Side-chain changes in an antibody against an MPN domain-containing protein

The target was an MPN domain-containing protein from teleost fish: MSEVELSCLAYVKMYLHASLFPRSSVNGLLLSSSLEEGSVCVTDCVPLLHSHLPLAMISQLALTQVDVWCSQTQQRIVGYYQANACLSNSSPTPVAFKMAEKIVEHYSNAVLLMIEGRKMSSGYRVPPIVVYEHKDSRWTLKDKHKIMLRQWEETRSIADQLLKSNDHTILVDFDSHLDDITKDWTNQKLNAKIMELASPANGNM

The starting antibody Fv, numbered sequentially along each chain, was: VH: EVQLVQSGAEVKKPGESLRISCKGSGYTFTKYWISWVRQMPGKGLEWMGRIYPSNSKTNYSPSFQGHVTLSADKSISTAYLQWSSLKASDTAIYYCARLTPSIFPPMDSWGQGTLVTVSS VL: DIQMTQSPSSLSASVGDRVTITCRASQSIFYGLNWYQQKPGKAPKLLIYAADYLQSGVPSRFSGRLSGTDFTLTISSLQPEDFATYYCQQSESRPYTFGQGTKVEIK

The predicted pose of the binder on its target:
Amino acid sequence: MSEVELSCLAYVKMYLHASLFPRSSVNGLLLSSSLEEGSVCVTDCVPLLHSHLPLAMISQLALTQVDVWCSQTQQRIVGYYQANACLSNSSPTPVAFKMAEKIVEHYSNAVLLMIEGRKMSSGYRVPPIVVYEHKDSRWTLKDKHKIMLRQWEETRSIADQLLKSNDHTILVDFDSHLDDITKDWTNQKLNAKIMELASPANGNM
Amino acid sequence: EVQLVQSGAEVKKPGESLRISCKGSGYTFTKYWISWVRQMPGKGLEWMGRIYPSNSKTNYSPSFQGHVTLSADKSISTAYLQWSSLKASDTAIYYCARLTPSIFPPMDSWGQGTLVTVSS
Amino acid sequence: DIQMTQSPSSLSASVGDRVTITCRASQSIFYGLNWYQQKPGKAPKLLIYAADYLQSGVPSRFSGRLSGTDFTLTISSLQPEDFATYYCQQSESRPYTFGQGTKVEIK
Repeated sequence: MSEVELSCLAYVKMYLHASLFPRSSVNGLLLSSSLEEGSVCVTDCVPLLHSHLPLAMISQLALTQVDVWCSQTQQRIVGYYQANACLSNSSPTPVAFKMAEKIVEHYSNAVLLMIEGRKMSSGYRVPPIVVYEHKDSRWTLKDKHKIMLRQWEETRSIADQLLKSNDHTILVDFDSHLDDITKDWTNQKLNAKIMELASPANGNM
Repeated sequence: EVQLVQSGAEVKKPGESLRISCKGSGYTFTKYWISWVRQMPGKGLEWMGRIYPSNSKTNYSPSFQGHVTLSADKSISTAYLQWSSLKASDTAIYYCARLTPSIFPPMDSWGQGTLVTVSS
Repeated sequence: DIQMTQSPSSLSASVGDRVTITCRASQSIFYGLNWYQQKPGKAPKLLIYAADYLQSGVPSRFSGRLSGTDFTLTISSLQPEDFATYYCQQSESRPYTFGQGTKVEIK
């Protein structure tokens, strides 16, 4: 495994998820629809939890539901992301490793992505993330030069715009879905909005 | 259409080696795990192990670890199941099956099976 | 290893009958259970995945249900082509394991 690409959609949703729950740890799953060999292309993500991340039963239920949805939509779970409540600590926790280990059992190029909470403020030239790869039965940091985000400047602008307009509040994680089953944890409404903003035809908000 | 086509029936003696094949078509071979499943005469199904053709990563059921070897040649979209020394108890039908790219993968496509008969 | 205990081992039924086959896991597997149909001399065919999701192309008379570690496959109205052996199989953790099978025979 040499490169990891992040779509605008995947990055914006992770960023909004962490921003929606700034005093909590959040996590979620990274998806791919490209199925290319040799590299990992993260095309979407599914926000999962913002409370009690170590709860194994809830995590297993969420993983199963996302897994089924991926199989029905020709997508694949290719990784895991987490943002820690403690902004100064971007290291993976035991729950992060446990979830990532489950994914790598079935996809050897699985990625473990940690959001660098201290670096989430605007003005950065690079995405505020680190990625771990599974190599020789261990998770090791991936060189930042191997992490590619499509159209980073536009992506950052879209994320900032959605925060300013409070449109990030339409994001649904699996935690919120368990409280209200009418809420769509696949975020088709938010996805459509992000894709419209990223369109070359420049849809207006 | 997805197809897994296995090599033909084999009749062997104990102690002989054997390699049987499973050729995939109609999909991207390197993006799916291939499992092998044994069915002894009149018995149920037993998962033997799996291989990921892209990097040849393998996992074996403990019951088959050390007794069989899984391999693949991704250039010809073919997976292999191999014994270095057959036993009479290896008499069975052997299926290859494709695992979906899910975390809890079912076997969504199966080969026709290869009958292996081992008798003295 | 997770053991899958399947019952009954065989049953006789008539066309049109409602048939239920059960499978119990020795530990929690959540939704990680699949059902397969195997006709004599043929490879198994996937019917149900993730406990209760119908595989594409499988008739709607087949359904799955779970309650804790107990799983059921139901055929709501048995058809002549449904006489076969049915296997449950867990995909929660390796080694993947099958139930012993249930042979459904014509009465």

All structures and binding effects described here were predicted by computation, and none was measured.

The first mutant changed light phenylalanine 30 to alanine and light tyrosine 53 to serine. Phe30 had rested against target Met57 and Gln60, and Tyr53 against target Val68 and Gln72. The pair was predicted to be a setback. Ala30 reached only Gln60 and Ser53 merely grazed its neighbors, suggesting a cost from lost aromatic packing at one or both sites.

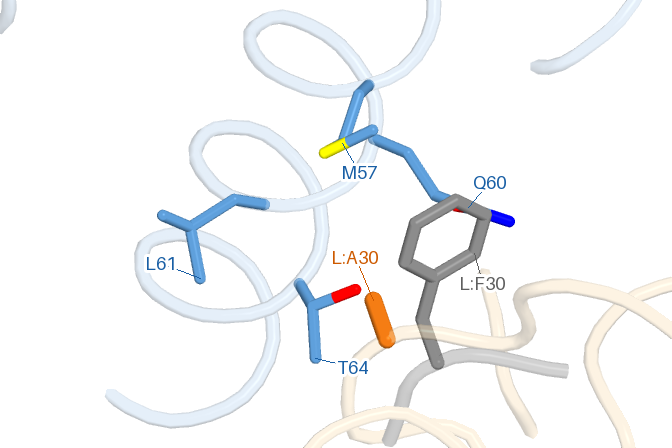
Light phenylalanine 30 to alanine, with the old side chain gray, the new one orange, and target Met57, Gln60, Leu61 and Thr64 blue. The close-ups each come from a single predicted structure, whose polar contacts are dashed; the text counts only contacts that most of the models share.

Heavy phenylalanine 104 to histidine altered a CDR-H3 ring lying against target Leu63, Thr64, Asp67 and Lys102. When assessed computationally, the mutant fell far below the parent sequence, the best design to that point. His104 kept a backbone hydrogen bond to Asp67 but none of the packing, and several contacts elsewhere disappeared. The smaller, more polar ring probably suited this helical surface poorly.

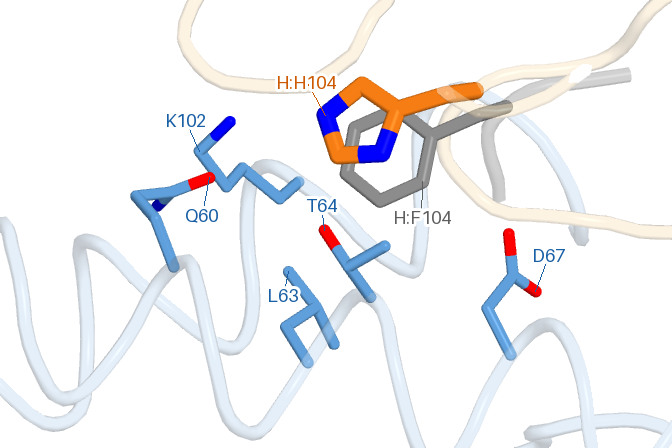
Heavy phenylalanine 104 to histidine, beside target Leu63, Thr64, Asp67 and Lys102.

Heavy serine 102 to methionine came with heavy proline 105 to glutamine. The serine had hydrogen-bonded to target Asp67, and the proline had touched target His106. Put simply, the pair made the antibody stick more tightly in the prediction, and both mutations entered the parent sequence. Met102 lay along target Asp67, Val68 and Ser71, Gln105 stayed against His106, and heavy Arg50 gained a salt bridge to target Glu105, although heavy Phe104 lost some packing. Methionine's broader coverage of the helix may have helped, but neither mutation was tested alone.

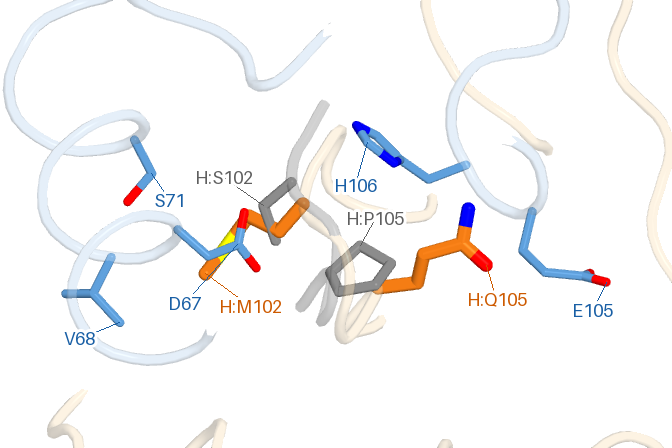
Heavy serine 102 to methionine and proline 105 to glutamine, with target Asp67, Val68, Ser71 and His106.

Next came heavy methionine 102 to lysine and heavy isoleucine 103 to histidine. Met102 had covered target Asp67, Val68 and Ser71, while its neighbor had nestled among the target's Leu63, Asp67, Lys102, Ile103 and His106. Modelling marked this as a likely major setback. Neither new residue could be placed reliably, so contacts offered no explanation, though burying polar groups in place of hydrophobic ones is generally costly.

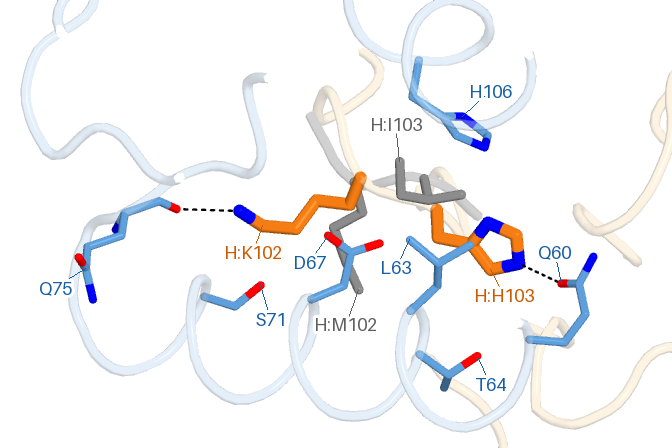
Heavy methionine 102 to lysine and isoleucine 103 to histidine, with target Leu63, Asp67, Ser71 and His106.

Light glutamate 92 to tryptophan replaced a CDR-L3 residue that had formed a salt bridge with target Lys102. On assessment, the mutant was predicted to perform like the parent sequence, and it was not kept. Trp92 leaned on target Gln60 and Lys102, hydrogen-bonding to the latter through its own backbone. The new packing may have been offset by losing the salt bridge and polar contacts from heavy Lys31 and Arg50.

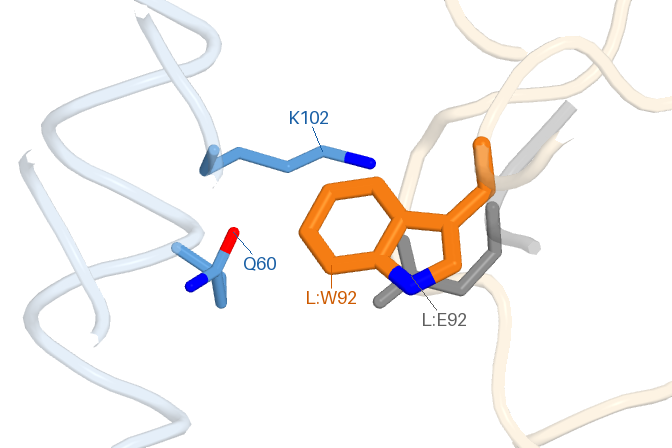
Light glutamate 92 to tryptophan, beside target Gln60 and Lys102.

Heavy proline 101 to aspartate was paired with light tyrosine 53 to serine. The old residues had touched target Arg76 and Val68, respectively. In short, the antibody was expected to stick about as before, and neither mutation was retained. Asp101 lay against Arg76 without forming a salt bridge, and Ser53 scarcely reached the target. Unless the effects cancelled, Tyr53 was dispensable, hinting that the first mutant had suffered mainly from losing light Phe30.

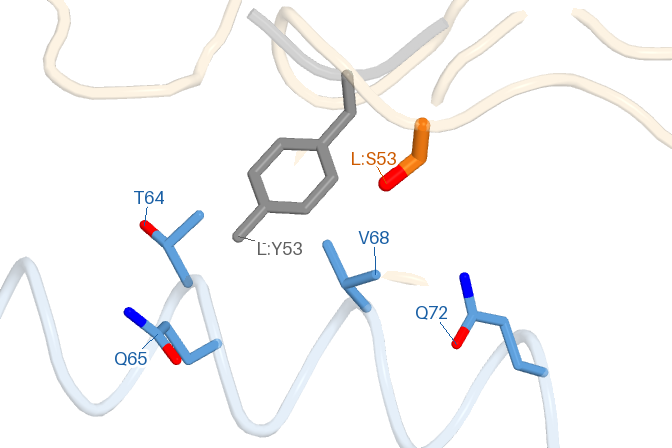
Light tyrosine 53 to serine, near target Val68 and Gln72.

Another mutant combined light tyrosine 49 to proline with light arginine 94 to aspartate. The framework tyrosine had contacted target Val68, and the CDR-L3 arginine had formed a salt bridge with target Glu105. The computed result was a severe setback. The positions of both new residues were uncertain. Proline may have distorted the framework, or aspartate may have repelled Glu105, but the two could not be separated.

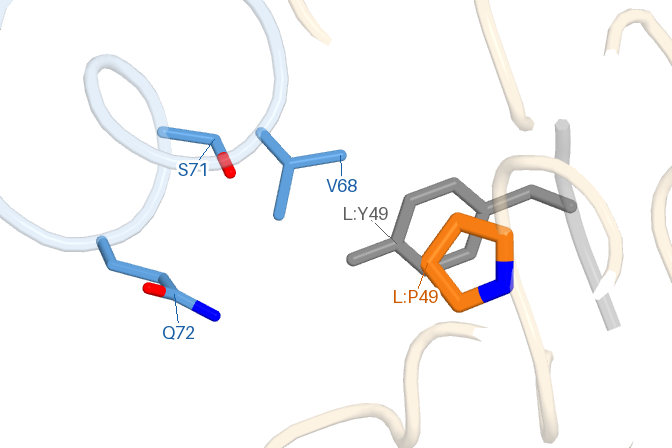
Light tyrosine 49 to proline, near target Val68, Ser71 and Gln72.

Heavy asparagine 55 to glutamine lengthened a CDR-H2 residue that had only brushed target Ser108. Assessed in the model, it roughly matched the parent sequence and was set aside. Gln55 hydrogen-bonded to target Ser108 and Asn109, while heavy Lys31 lost a backbone bond to target Arg76. The new bonds perhaps offered little over those that water could supply.

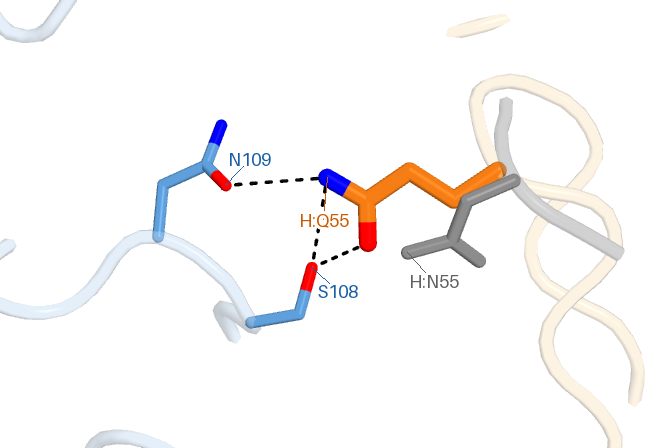
Heavy asparagine 55 to glutamine, beside target Ser108 and Asn109.

Light arginine 94 to leucine put a hydrocarbon side chain where the salt-bridge partner of target Glu105 had been. Put simply, predicted binding tightened, and the mutation was carried forward. Leu94 rested against Glu105, heavy Phe104 regained target Leu63, and heavy Lys74 formed a salt bridge with target Glu37. Heavy Arg50 exchanged its bridge to Glu105 for a hydrogen bond to target His106. Leucine may have covered the glutamate's nonpolar stem without the cost of stripping water from arginine.

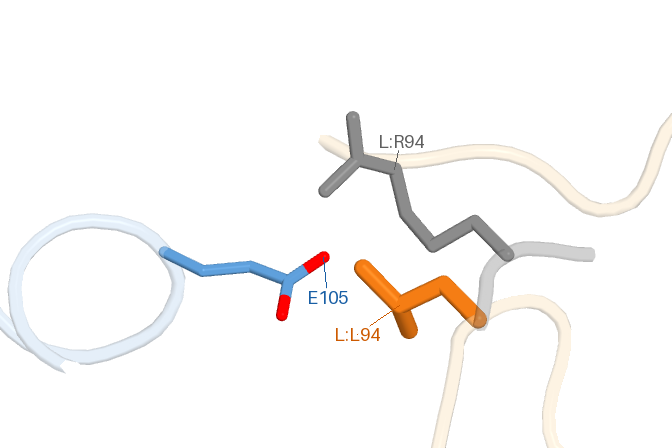
Light arginine 94 to leucine, beside target Glu105.

Heavy lysine 57 to arginine changed a CDR-H2 residue in faint contact with target Val104, Glu105 and Ser108. The prediction suggested a wash, and lysine stayed. Arg57 skimmed only Ser108, and the heavy Lys74 salt bridge disappeared. Exchanging positive side chains at so loose a contact apparently mattered little.

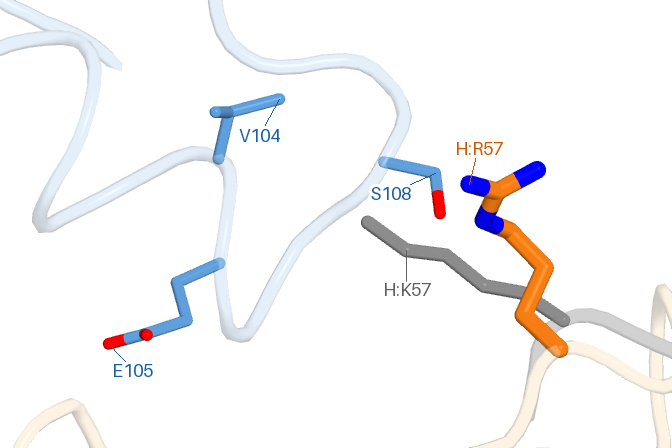
Heavy lysine 57 to arginine, near target Val104, Glu105 and Ser108.

Heavy serine 54 to threonine added a methyl group to a CDR-H2 residue hydrogen-bonded to target Glu37. The mutant's computed performance was level with the parent sequence, which was left unchanged. Thr54 made no lasting contact with the target, suggesting that the bond to this loop was worth little.

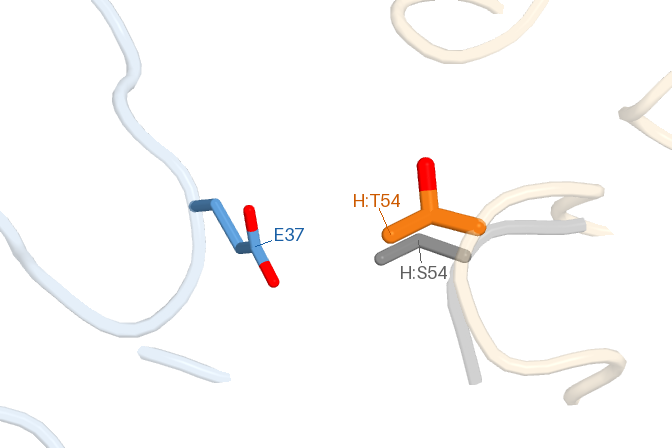
Heavy serine 54 to threonine, near target Glu37.

Light phenylalanine 30 to tyrosine added a hydroxyl to the CDR-L1 ring lying on target Met57 and Gln60. In plain terms, the antibody was predicted to hold on much as before, and phenylalanine remained. Tyr30 touched the same residues, so the shared ring probably supplied the useful contact.

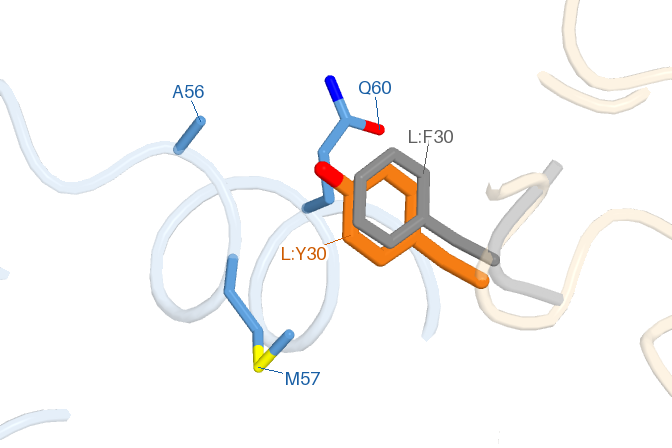
Light phenylalanine 30 to tyrosine, with target Ala56, Met57 and Gln60.

Light tyrosine 31 to glutamate replaced the adjacent ring, which had covered target Leu61 and Thr64. By the prediction, this was likely a step backward. Glu31 kept Thr64 but lost Leu61, although heavy Phe104 picked up target Gln60. A carboxylate was presumably a poor substitute for an aromatic face beside leucine.

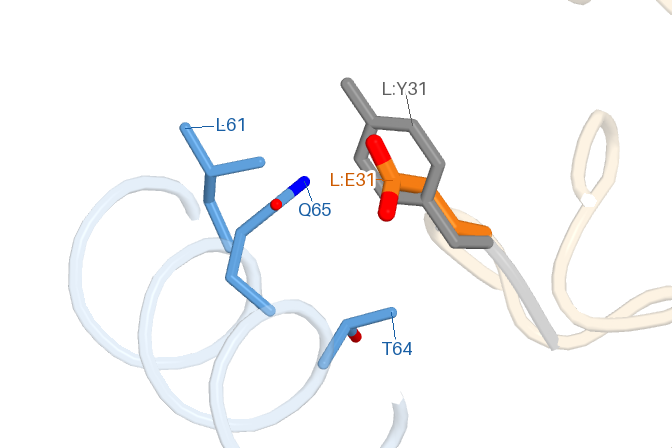
Light tyrosine 31 to glutamate, with target Leu61, Thr64 and Gln65.

Heavy serine 54 to threonine then returned alongside light tyrosine 96 to methionine. The serine had bonded to target Glu37, and the CDR-L3 tyrosine had just reached target His106. When assessed, the modelled antibody underperformed the parent sequence. Thr54 now rested on Glu37, Met96 had no stable target contact, heavy Gln105 gained a hydrogen bond to His106, and heavy Phe104 lost target Leu63. Because threonine alone had been neutral, suspicion fell on the loss of Tyr96, which may have supported CDR-H3.

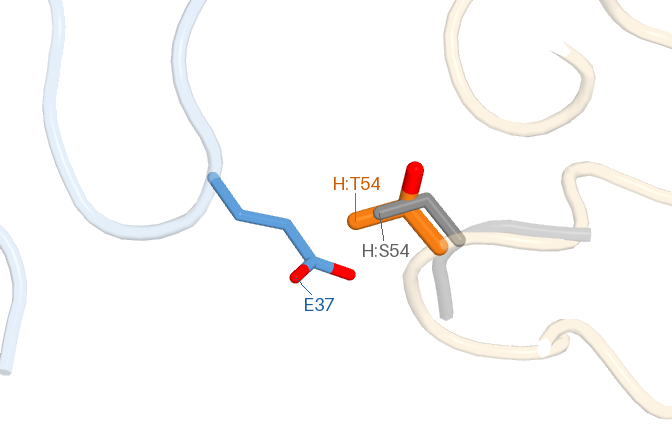
Heavy serine 54 to threonine, shown with target Glu37.

Light glutamate 92 to phenylalanine changed the residue that had held target Lys102 through a salt bridge and a backbone hydrogen bond. Put simply, the antibody was expected to stick more tightly, and the mutation was kept. Phe92 gave up the bridge, preserved the backbone bond and lay against target Gln60. Heavy Lys57 bonded to the backbone of target Val104 and heavy Ile103 reached target Ile77, while heavy Gln105 lost its packing against target His106. Since tryptophan had brought no gain here in an earlier parent sequence, the smaller ring may have fitted better.

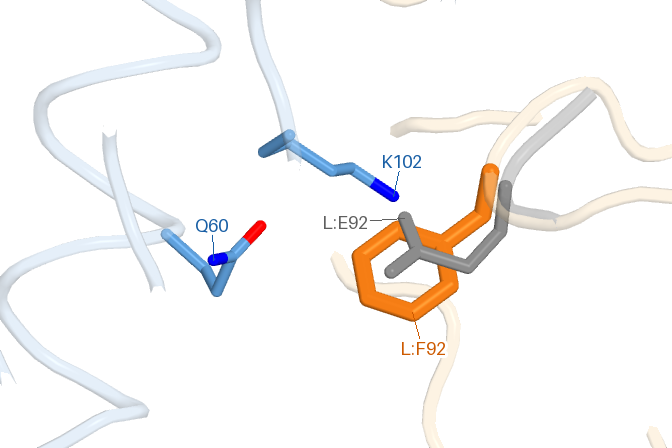
Light glutamate 92 to phenylalanine, beside target Gln60 and Lys102.

The best design overall carried heavy Met102 and Gln105 with light Phe92 and Leu94. It had a confidently modelled interface and was predicted to be far better than the starting antibody: VH: EVQLVQSGAEVKKPGESLRISCKGSGYTFTKYWISWVRQMPGKGLEWMGRIYPSNSKTNYSPSFQGHVTLSADKSISTAYLQWSSLKASDTAIYYCARLTPMIFQPMDSWGQGTLVTVSS VL: DIQMTQSPSSLSASVGDRVTITCRASQSIFYGLNWYQQKPGKAPKLLIYAADYLQSGVPSRFSGRLSGTDFTLTISSLQPEDFATYYCQQSFSLPYTFGQGTKVEIK

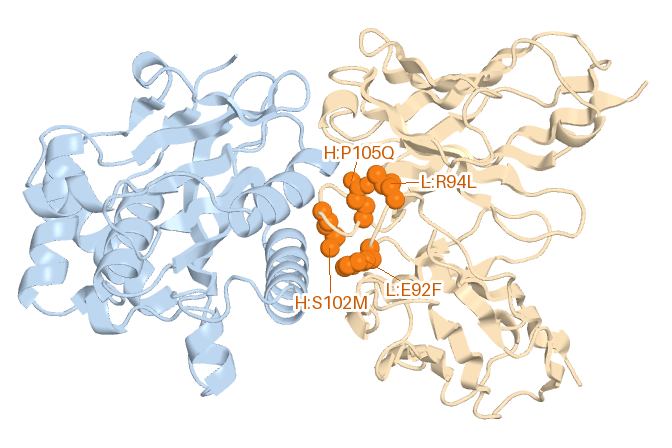
The final complex, with the target pale blue, the antibody pale orange, and side chains that differ from the start as orange spheres.

Against this target, the predictions favored hydrophobic coverage of the helices. Heavy Ile103 and Phe104 formed the center, with nonpolar side chains near target Leu63 and backbone hydrogen bonds to target Asp67, flanked by heavy Met102 and Gln105, which were favored as a pair. On the light chain, the preference was for aromatic rings at 31 and probably 30, phenylalanine at 92 and leucine at 94, the last two even at the expense of salt bridges. Conservative polar exchanges at heavy 54, 55 and 57 offered no predicted gain. The changes to avoid were histidine at heavy 104 and glutamate at light 31, along with the combinations that put lysine and histidine at heavy 102 and 103, trimmed light 30 and 53, placed proline and aspartate at light 49 and 94, or removed light Tyr96.